# Reading an antibody interface with a WYL domain-containing protein

The target is a WYL domain-containing protein from Brevibacillus, possibly just one domain of it. The binder is an antibody Fv with heavy (HC) and light (LC) variable domains, numbered sequentially along each chain.

Target: MQRDLQRFFVRNQLVEIIYMDQNGQISKRMIRLLAITGDTVKAYCFTRKAKRHFVIDRILAAVPATQDQSSAAM

Starting design: VH: EVKLVESGGGLVQPGGSLKLSCAASGITLSKYFMSWVRQTPEKRLEWVAYIGLSGSDKYYPDTVKGRFTISRDNAKNSLYLQMSSLRSEDTAMYYCARIDPEGPSDSGSDVWGAGTTVTVSS VL: DIQMTQSPSSLSASLGGKVTITCKASQDVGNNLAWYQHKPGKGPRLLIQYVSDLAPDIPSRFTGSGSGRDYSFSISNLEPEDIAIYYCLQDDDLFTFGGGTQLEIK

Structure prediction before any mutation:
């Protein structure tokens, strides 16, 4: 997971994640990675329209976003 | 029954040192970023330290950077604030807080202690 | 650093009334804006997150709104238990609280 997130970050790729919050709720999030620190990533979450920390161990899946979303990051 | 209990506050002279402790029960601290926040006599809230899950990532505002050190002992389920070179402006009620690791505004309730008083006076 | 200017510093209002508190950020903080209540002898309590989202178990008479740099918080149907200090918090870049608002009930 962390290796994939580092790759997405270096390439400025938008990322779609499956995330489990501290209450066990699972959600799909579109994010733009801003920083990767030891245990977490700081990212802009398009669902919340806010910067958030995501705990890396709670990221269940991460894939690059679709082409339309990737071009919007430019 | 989640509870955070601060201790180690007291009266100290300028230039002195104190170590604050925070003991947790009903919560596993190793799962969370932890913070120290203080309330001044003027009733201002100020963030003073923030620590990551493993204890390697530590963050401070410029007002305390170089003087305060946050640390954690996950085996003892405890958080610490080592304060040195204390000044009169450090006089405050100090709170230990579990702020949601996704940010203090994210998806859950914060957990805060009742605080411990630090008074820096000559 | 992001500055948060909170107004007013104190309020006095009647039971059953409505009050509004504002915070202005020195830069756009988006939805990284929360509201806290603080009573003597207790730690702060989260009321609202993401500008307008009620925290768990918070009654709907607490409301929040705003965007960009300008945010508002209101309490309607004031109760005696609402006597407290209220703070906004930005967490877009580190953490900054507003200066606080003391609410009194006449």
């Amino acid at each position: 997971m962390q290796r994939d997130l580092q790759r997405f970050f270096v390439r400025n790729q938008l990322v779609e994640i499956i995330y489990m919050d501290q209450n066990g709720q699972i959600s799909k999030r579109m994010i733009r990675l801003l920083a990767i620190t030891g245990d977490t990533v700081k990212a802009y979450c398009f669902t919340r329209k806010a910067k958030r920390h995501f705990v890396i161990d709670r990221i269940l899946a991460a894939v690059p976003a679709t082409q339309d979303q990737s071009s919007a990051a430019m | 029954e989640v509870k955070l209990v601060e201790s180690g506050g007291g009266l100290v002279q300028p230039g002195g040192s104190l170590k604050l402790s925070c003991a947790a029960s009903g919560i596993t601290l190793s799962k969370y970023f932890m913070s120290w926040v203080r309330q001044t006599p003027e009733k201002r809230l100020e963030w003073v330290a923030y620590i990551g899950l493993s204890g390697s990532d530590k963050y401070y505002p410029d007002t305390v950077k170089g003087r305060f050190t946050i640390s954690r002992d996950n085996a003892k389920n405890s958080l610490y604030l080592q304060m040195s070179s204390l000044r009169s402006e450090d006089t405050a009620m100090y709170y230990c807080a579990r702020i949601d690791p996704e940010g203090p505004s994210d998806s859950g309730s914060d957990v805060w202690g009742a605080g411990t008083t630090v008074t820096v006076s000559s | 650093d992001i500055q948060m200017t909170q107004s007013p510093s104190s309020l006095s209002a009647s039971l059953g009334g409505k009050v509004t508190i504002t915070c202005k950020a020195s830069q756009d903080v988006g939805n990284n804006l929360a509201w806290y209540q603080h009573k003597p002898g207790k730690g702060p309590r989260l009321l609202i997150q993401y500008v307008s989202d009620l925290a768990p178990d918070i009654p709907s008479r607490f409301t929040g709104s705003g965007s960009g740099r300008d945010y508002s918080f209101s309490i309607s149907n004031l109760e005696p238990e609402d006597i407290a200090i209220y703070y906004c918090l930005q967490d877009d870049d580190l953490f900054t609280f507003g200066g606080g608002t003391q609410l009194e009930i006449k």

All structures and binding outcomes here are computed, not measured.

The LC sits against a basic stretch of the target, Arg48 to Arg52, with salt bridges from LC Asp53 to target Arg48 and LC Asp92 to target Lys51. The HC lies over target Tyr19, Gln22, Asp39, Thr40, His53 and Val55. Each mutant is made from, and compared with, the best design so far, called the baseline.

## LC Asn31Ile

LC Asn31 hydrogen-bonds to the target's Arg48 backbone and rests against Lys49. Predicted binding for Asn31Ile is far weaker than for the baseline. No reliable pose emerges, plausibly because isoleucine's side chain cannot replace the amide's hydrogen bond.

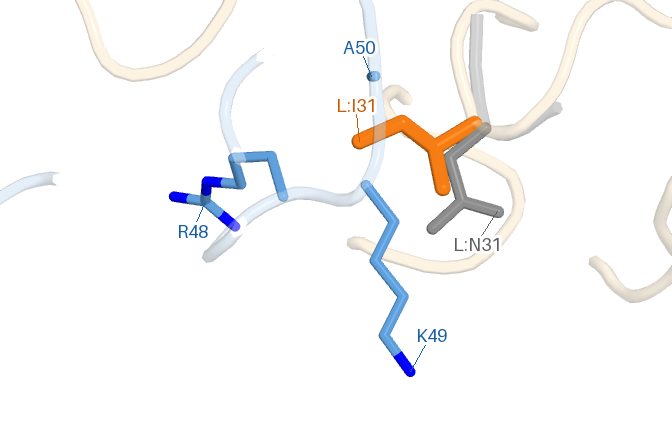
LC Asn31Ile on the baseline's pose near target Arg48, Lys49 and Ala50, with the old side chain gray, the new one orange and target residues blue. Only one of the repeated predictions is pictured each time, with dashes for its possible hydrogen bonds; the discussion ignores those that don't recur across predictions.

## HC Asp57Gln + HC Ser107Asn + LC Asn32Asp

HC Asp57 lies near the similarly charged target Asp39, and HC Ser107 makes a backbone hydrogen bond with target Asn23. LC Asn32 contacts target Ala50 and Lys51, bonding to the latter's backbone.

With these substitutions, binding is likely to be much poorer. The pose is uncertain. Losing the Asn32 amide may outweigh any relief of repulsion, but the effects cannot be separated.

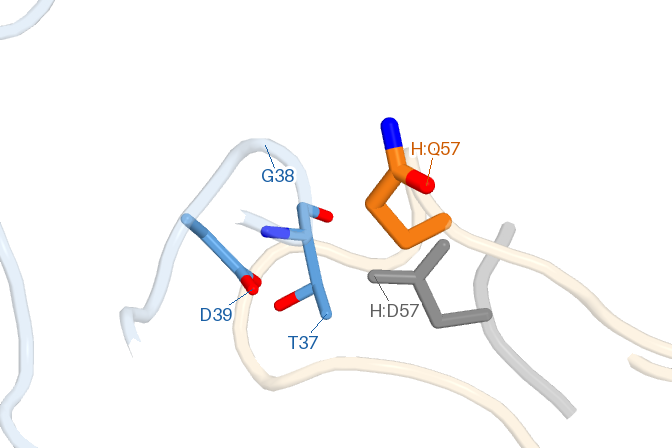
HC Asp57Gln beside target Thr37, Gly38 and Asp39.

## LC Asp92Thr

LC Asp92 lies against target Lys51 and pairs with its charge. In the modelled complex, Asp92Thr binds less favorably than the baseline. It has no dependable pose, probably because neutral threonine cannot keep the salt bridge.

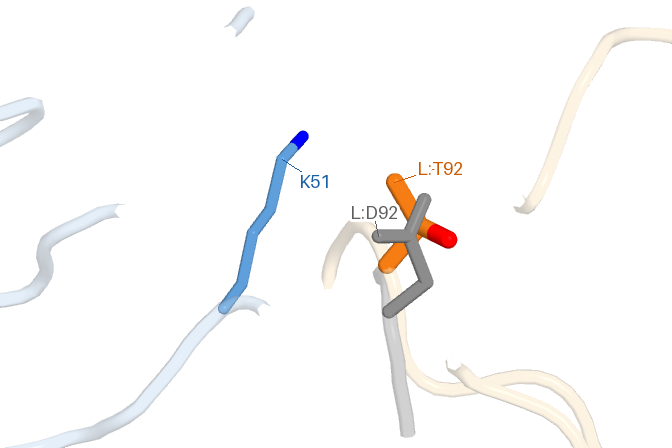
LC Asp92Thr beside target Lys51.

## HC Asp106Tyr + LC Asn31Glu

HC Asp106 forms a salt bridge with target Arg52, while LC Asn31 holds the target's Arg48 backbone. These substitutions are predicted to make binding far worse. No placement is convincing. Tyrosine lacks the charge and glutamate lacks the amide's hydrogen-bond donor, so either could be responsible.

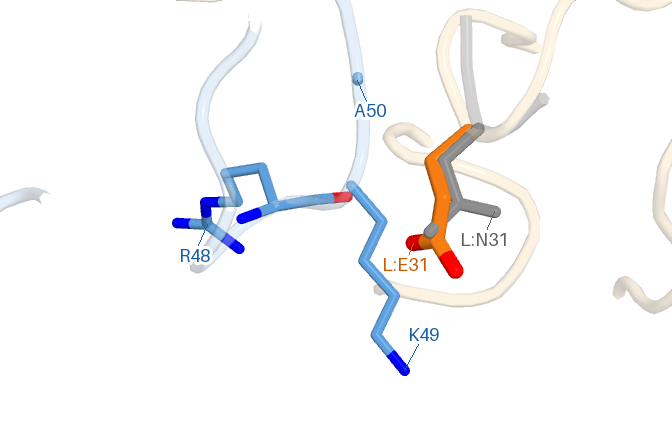
LC Asn31Glu on the baseline's pose near target Arg48, Lys49 and Ala50.

## HC Tyr59Leu + LC Asn32Leu

HC Tyr59 only grazes target Thr37, whereas LC Asn32 bonds to the target's Lys51 backbone. Placed in the baseline, the pair shifts predicted binding sharply for the worse. The pose is unresolved. Asn32Leu, which removes a polar contact, is the likelier cause, though it is not tested alone.

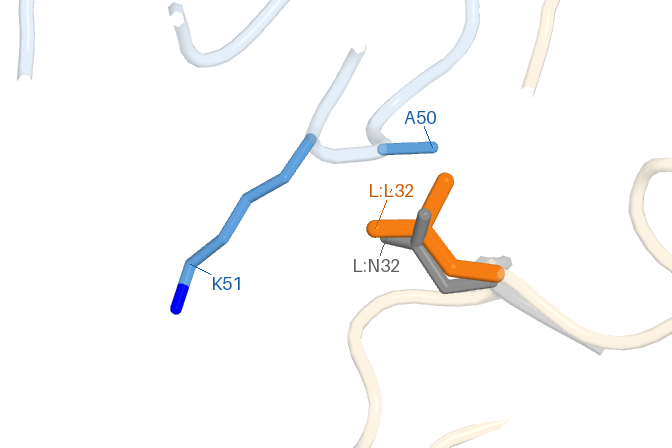
LC Asn32Leu on the baseline's pose near target Ala50 and Lys51.

## HC Phe33Ile + LC Asp53Ile

HC Phe33 rests on target Thr40, and LC Asp53 pairs with target Arg48. Per the model, this mutant probably impairs recognition severely. It yields no trustworthy pose, perhaps through losing the aromatic face, the salt bridge or both.

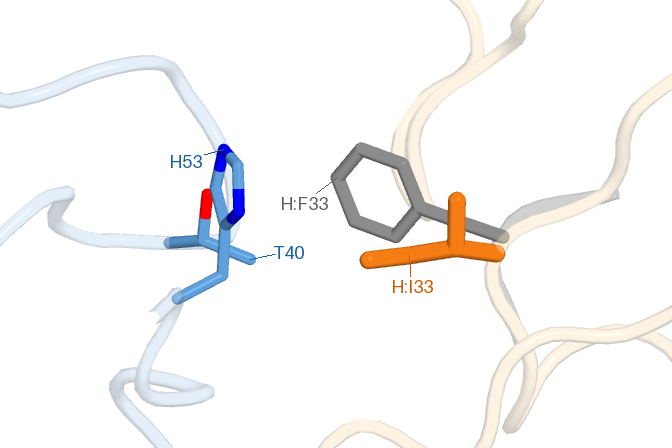
HC Phe33Ile on the baseline's pose near target Thr40 and His53.

## HC Leu53Lys + LC Asn32Gly

HC Leu53 lies against target Asp39 and Val55, and LC Asn32 against target Ala50 and Lys51. Computed binding seems much weaker than for the baseline. Lysine could in principle pair with Asp39, but there is no credible pose to show it. Glycine, meanwhile, removes the Asn32 side chain altogether, which may be the greater cost.

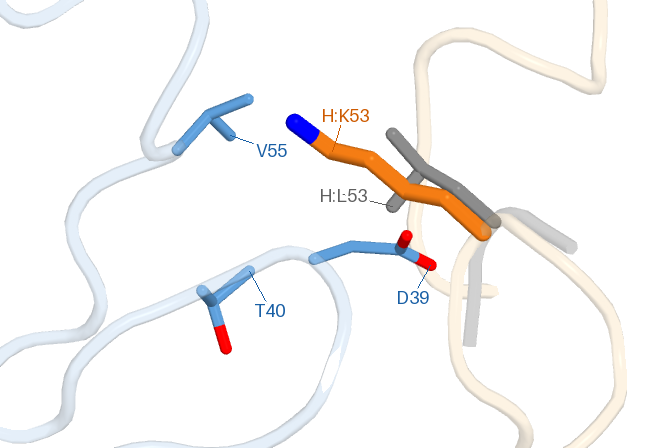
HC Leu53Lys on the baseline's pose near target Asp39, Thr40 and Val55.

## HC Pro101Tyr + LC Tyr50Glu

HC Pro101 brushes target His53. LC Tyr50 lies across target Arg48, Ala50 and Arg52, hydrogen-bonding to the last. With both substitutions, binding is expected to be comparable, and the baseline stays.

LC Glu50 forms salt bridges with both arginines. HC Tyr101 rests on target His53, and both it and HC Gly103 pair backbone to backbone with that residue. Unlike proline, tyrosine has a backbone NH to offer. The new contacts bring no net gain, so losing the LC ring may offset them.

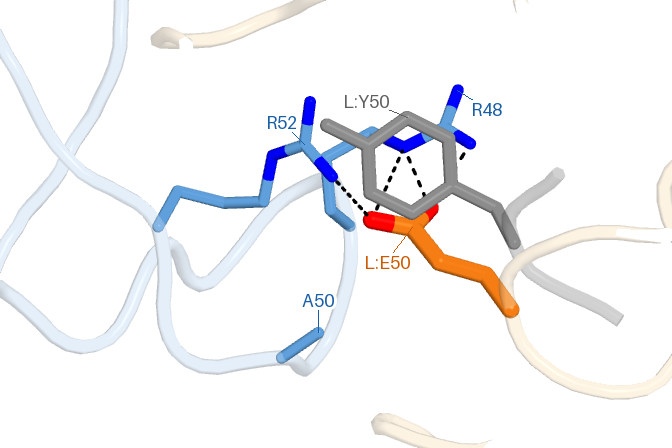
LC Tyr50Glu among target Arg48, Ala50 and Arg52.

## HC Lys31Tyr + HC Asp100Asn + LC Asp53Met

HC Lys31 just reaches target Arg58, HC Asp100 has no consistent contact, and LC Asp53 pairs with target Arg48. In the model, this mutant binds far less favorably and lacks a reliable pose. It shares the loss of LC Asp53 with an earlier mutant, which suggests, without proving, that the salt bridge matters.

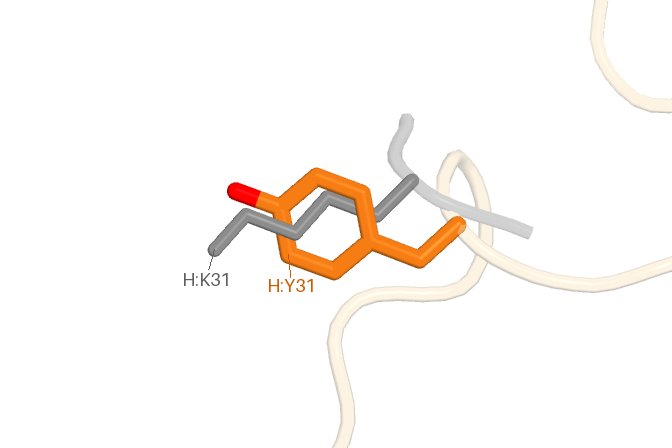
HC Lys31Tyr, with no target residue close enough to draw.

## HC Ser54Ala + HC Asp106Glu + LC Tyr50Met

HC Ser54 makes a backbone hydrogen bond with target Asp39. HC Asp106 and LC Tyr50 both engage target Arg52. Together, the substitutions are predicted to make binding much worse. The pose is again uncertain. Methionine offers neither tyrosine's ring and hydroxyl nor a compensating charge, but the HC changes could also contribute.

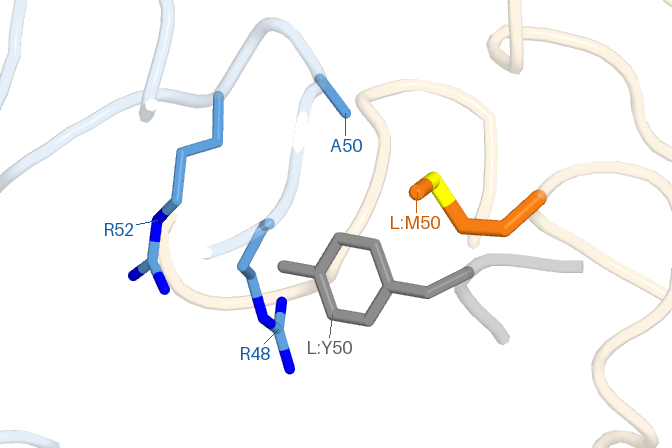
LC Tyr50Met beside target Arg48, Ala50 and Arg52.

## HC Leu53Pro

HC Leu53 sits in CDR-H2, against target Asp39 and Val55. Leu53Pro shifts predicted binding favorably, and this mutant becomes the baseline.

Proline only skims target Asp39, Thr40 and Val55, while HC Asp57 gains a hydrogen bond to Thr40. The benefit may therefore come from loop shape, with a compact, rigid residue positioning its neighbors better.

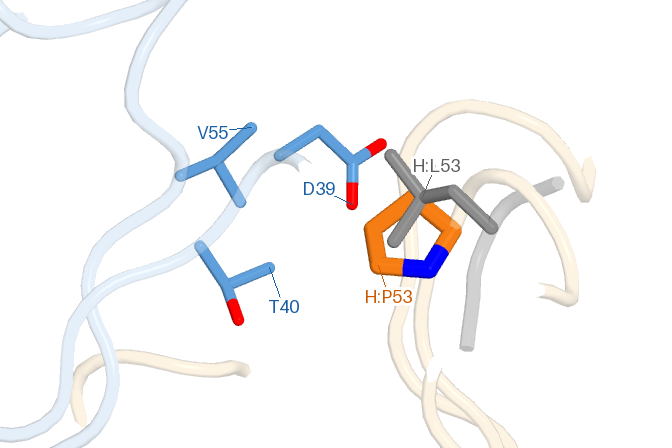
HC Leu53Pro beside target Asp39, Thr40 and Val55.

## LC Asn31Asp + LC Tyr50Glu

In this baseline, LC Asn31 still bonds to the target's Arg48 backbone, and LC Tyr50 rests on target Arg48 and Ala50. Per the model, the pair probably impairs recognition.

The pose shifts: LC Asp31 has no lasting contact, and LC Glu50 hardly reaches target Arg52. HC Asp106 loses its salt bridges to target Arg29, Arg48 and Arg52, although HC Phe33 and Asp57 gain contacts. Extra negative charge does not seem to replace a specific hydrogen bond, even on this basic surface.

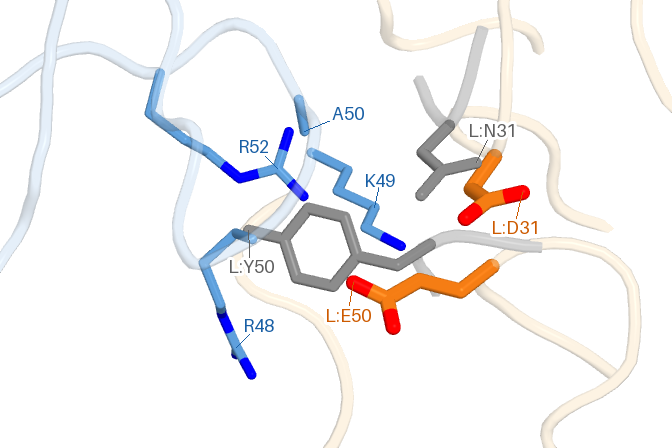
LC Asn31Asp and LC Tyr50Glu near target Arg48, Lys49, Ala50 and Arg52.

## HC Tyr50Ala + HC Gly103Ser + LC Asn31Leu

HC Tyr50 grazes target His53, HC Gly103 has no regular partner, and LC Asn31 holds the target's Arg48 backbone. Predicted binding is far weaker than for the baseline, with no dependable pose. Leucine, like the other replacements for Asn31, has no side-chain donor, though the HC substitutions may share the blame.

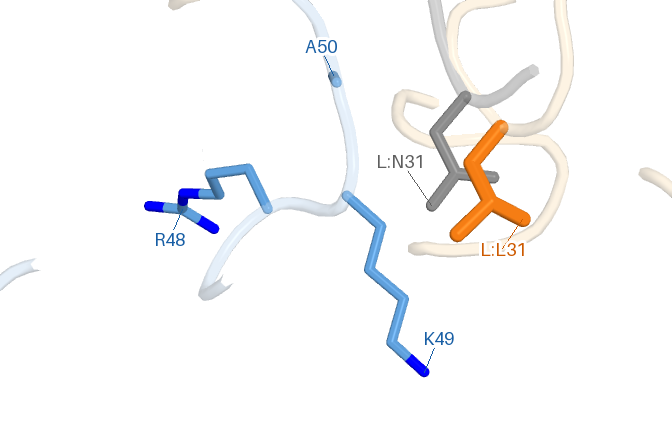
LC Asn31Leu on the baseline's pose near target Arg48, Lys49 and Ala50.

## HC Asp100Tyr

HC Asp100 now lightly touches target Gln22. With Asp100Tyr, binding is likely to be comparable, so the baseline is unchanged. The ring settles against target Arg52 without apparent benefit, suggesting that this position does not need its charge.

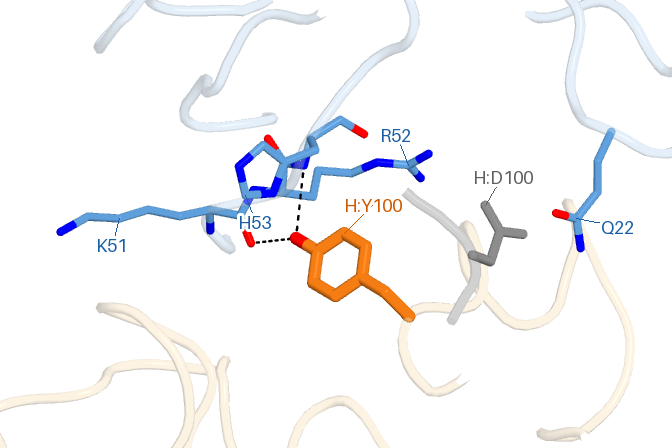
HC Asp100Tyr near target Gln22, Lys51, Arg52 and His53.

## HC Pro101Leu + HC Glu102Asp + HC Pro104Gly

In CDR-H3, HC Pro101 skims target Arg52 and His53, and HC Pro104 has no steady partner. HC Glu102 lies against target Tyr19 and Arg52, close to the similarly charged Asp21. In the modelled complex, this mutant binds far more favorably and becomes the baseline.

HC Leu101 rests on target His53, and it and HC Gly103 pair with that residue's backbone. HC Asp102 hydrogen-bonds to target Tyr19, contacts Gln22 and forms a salt bridge with Arg58. The HC Gly104 backbone bonds to target Arg29, while the HC Asp106 bridge to target Arg52 is lost.

Removing the prolines plausibly lets the loop follow the target's strand, while the shorter acid finds a better partner. No substitution can be credited individually.

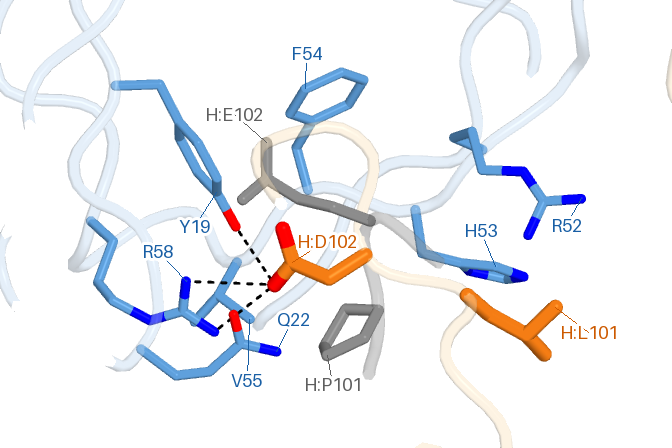
HC Pro101Leu and HC Glu102Asp near target Tyr19, Gln22, Arg52, His53 and Arg58.

## HC Gly52Ser + HC Asp100Asn

HC Gly52 has no consistent contact, and HC Asp100 now makes a backbone hydrogen bond with target Arg52. The pair is predicted to improve binding and is carried forward.

HC Ser52 hydrogen-bonds to target Asp39, as does the HC Ser54 backbone, and HC Tyr50 bonds to target His53. HC Asn100 keeps the existing bond. The new hydroxyl is the more visible explanation, but it is not isolated.

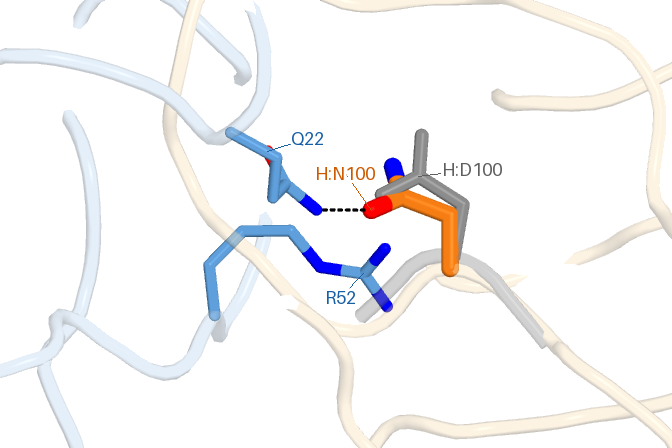
HC Asp100Asn near target Gln22 and Arg52.

## What this target wants from a binder

The best design carries HC Gly52Ser + Leu53Pro + Asp100Asn + Pro101Leu + Glu102Asp + Pro104Gly, with the LC unchanged. It is predicted to bind far better than the starting design, with a confidently modelled interface.

Final design: VH: EVKLVESGGGLVQPGGSLKLSCAASGITLSKYFMSWVRQTPEKRLEWVAYISPSGSDKYYPDTVKGRFTISRDNAKNSLYLQMSSLRSEDTAMYYCARINLDGGSDSGSDVWGAGTTVTVSS VL: DIQMTQSPSSLSASLGGKVTITCKASQDVGNNLAWYQHKPGKGPRLLIQYVSDLAPDIPSRFTGSGSGRDYSFSISNLEPEDIAIYYCLQDDDLFTFGGGTQLEIK

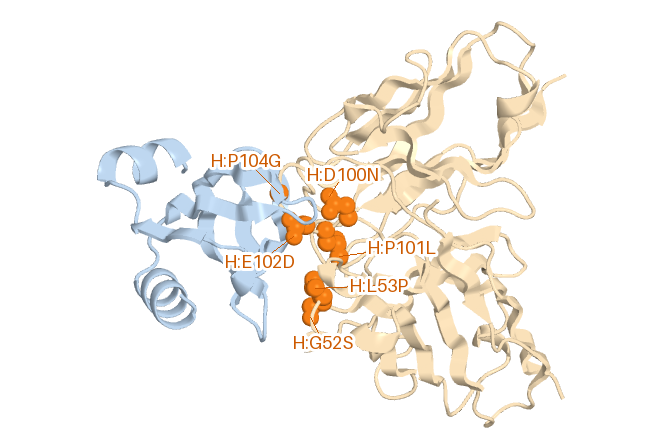
The final complex, with the target pale blue, the binder pale orange and substituted side chains as orange spheres.

Along the target's basic stretch, the predictions favor amides at LC 31 and 32 to bond with the backbone, tyrosine at LC 50, and aspartate at LC 92 facing Lys51. Evidence is most direct for LC 31 and 92, each changed alone. Keeping LC Asp53 also looks prudent.

Around target Asp39, they favor serine hydroxyls at HC 52, 54 and 56 and proline at HC 53, with HC Phe33 over target Thr40 and His53. In CDR-H3, they favor a backbone free to pair with target His53, leucine at HC 101, a short acid at HC 102 for target Tyr19 and Arg58, and glycines at HC 103 and 104.

The changes to avoid, on these predictions, are hydrophobic replacements for the LC's polar contacts and acids swapped in for its amides merely because the target surface is positive.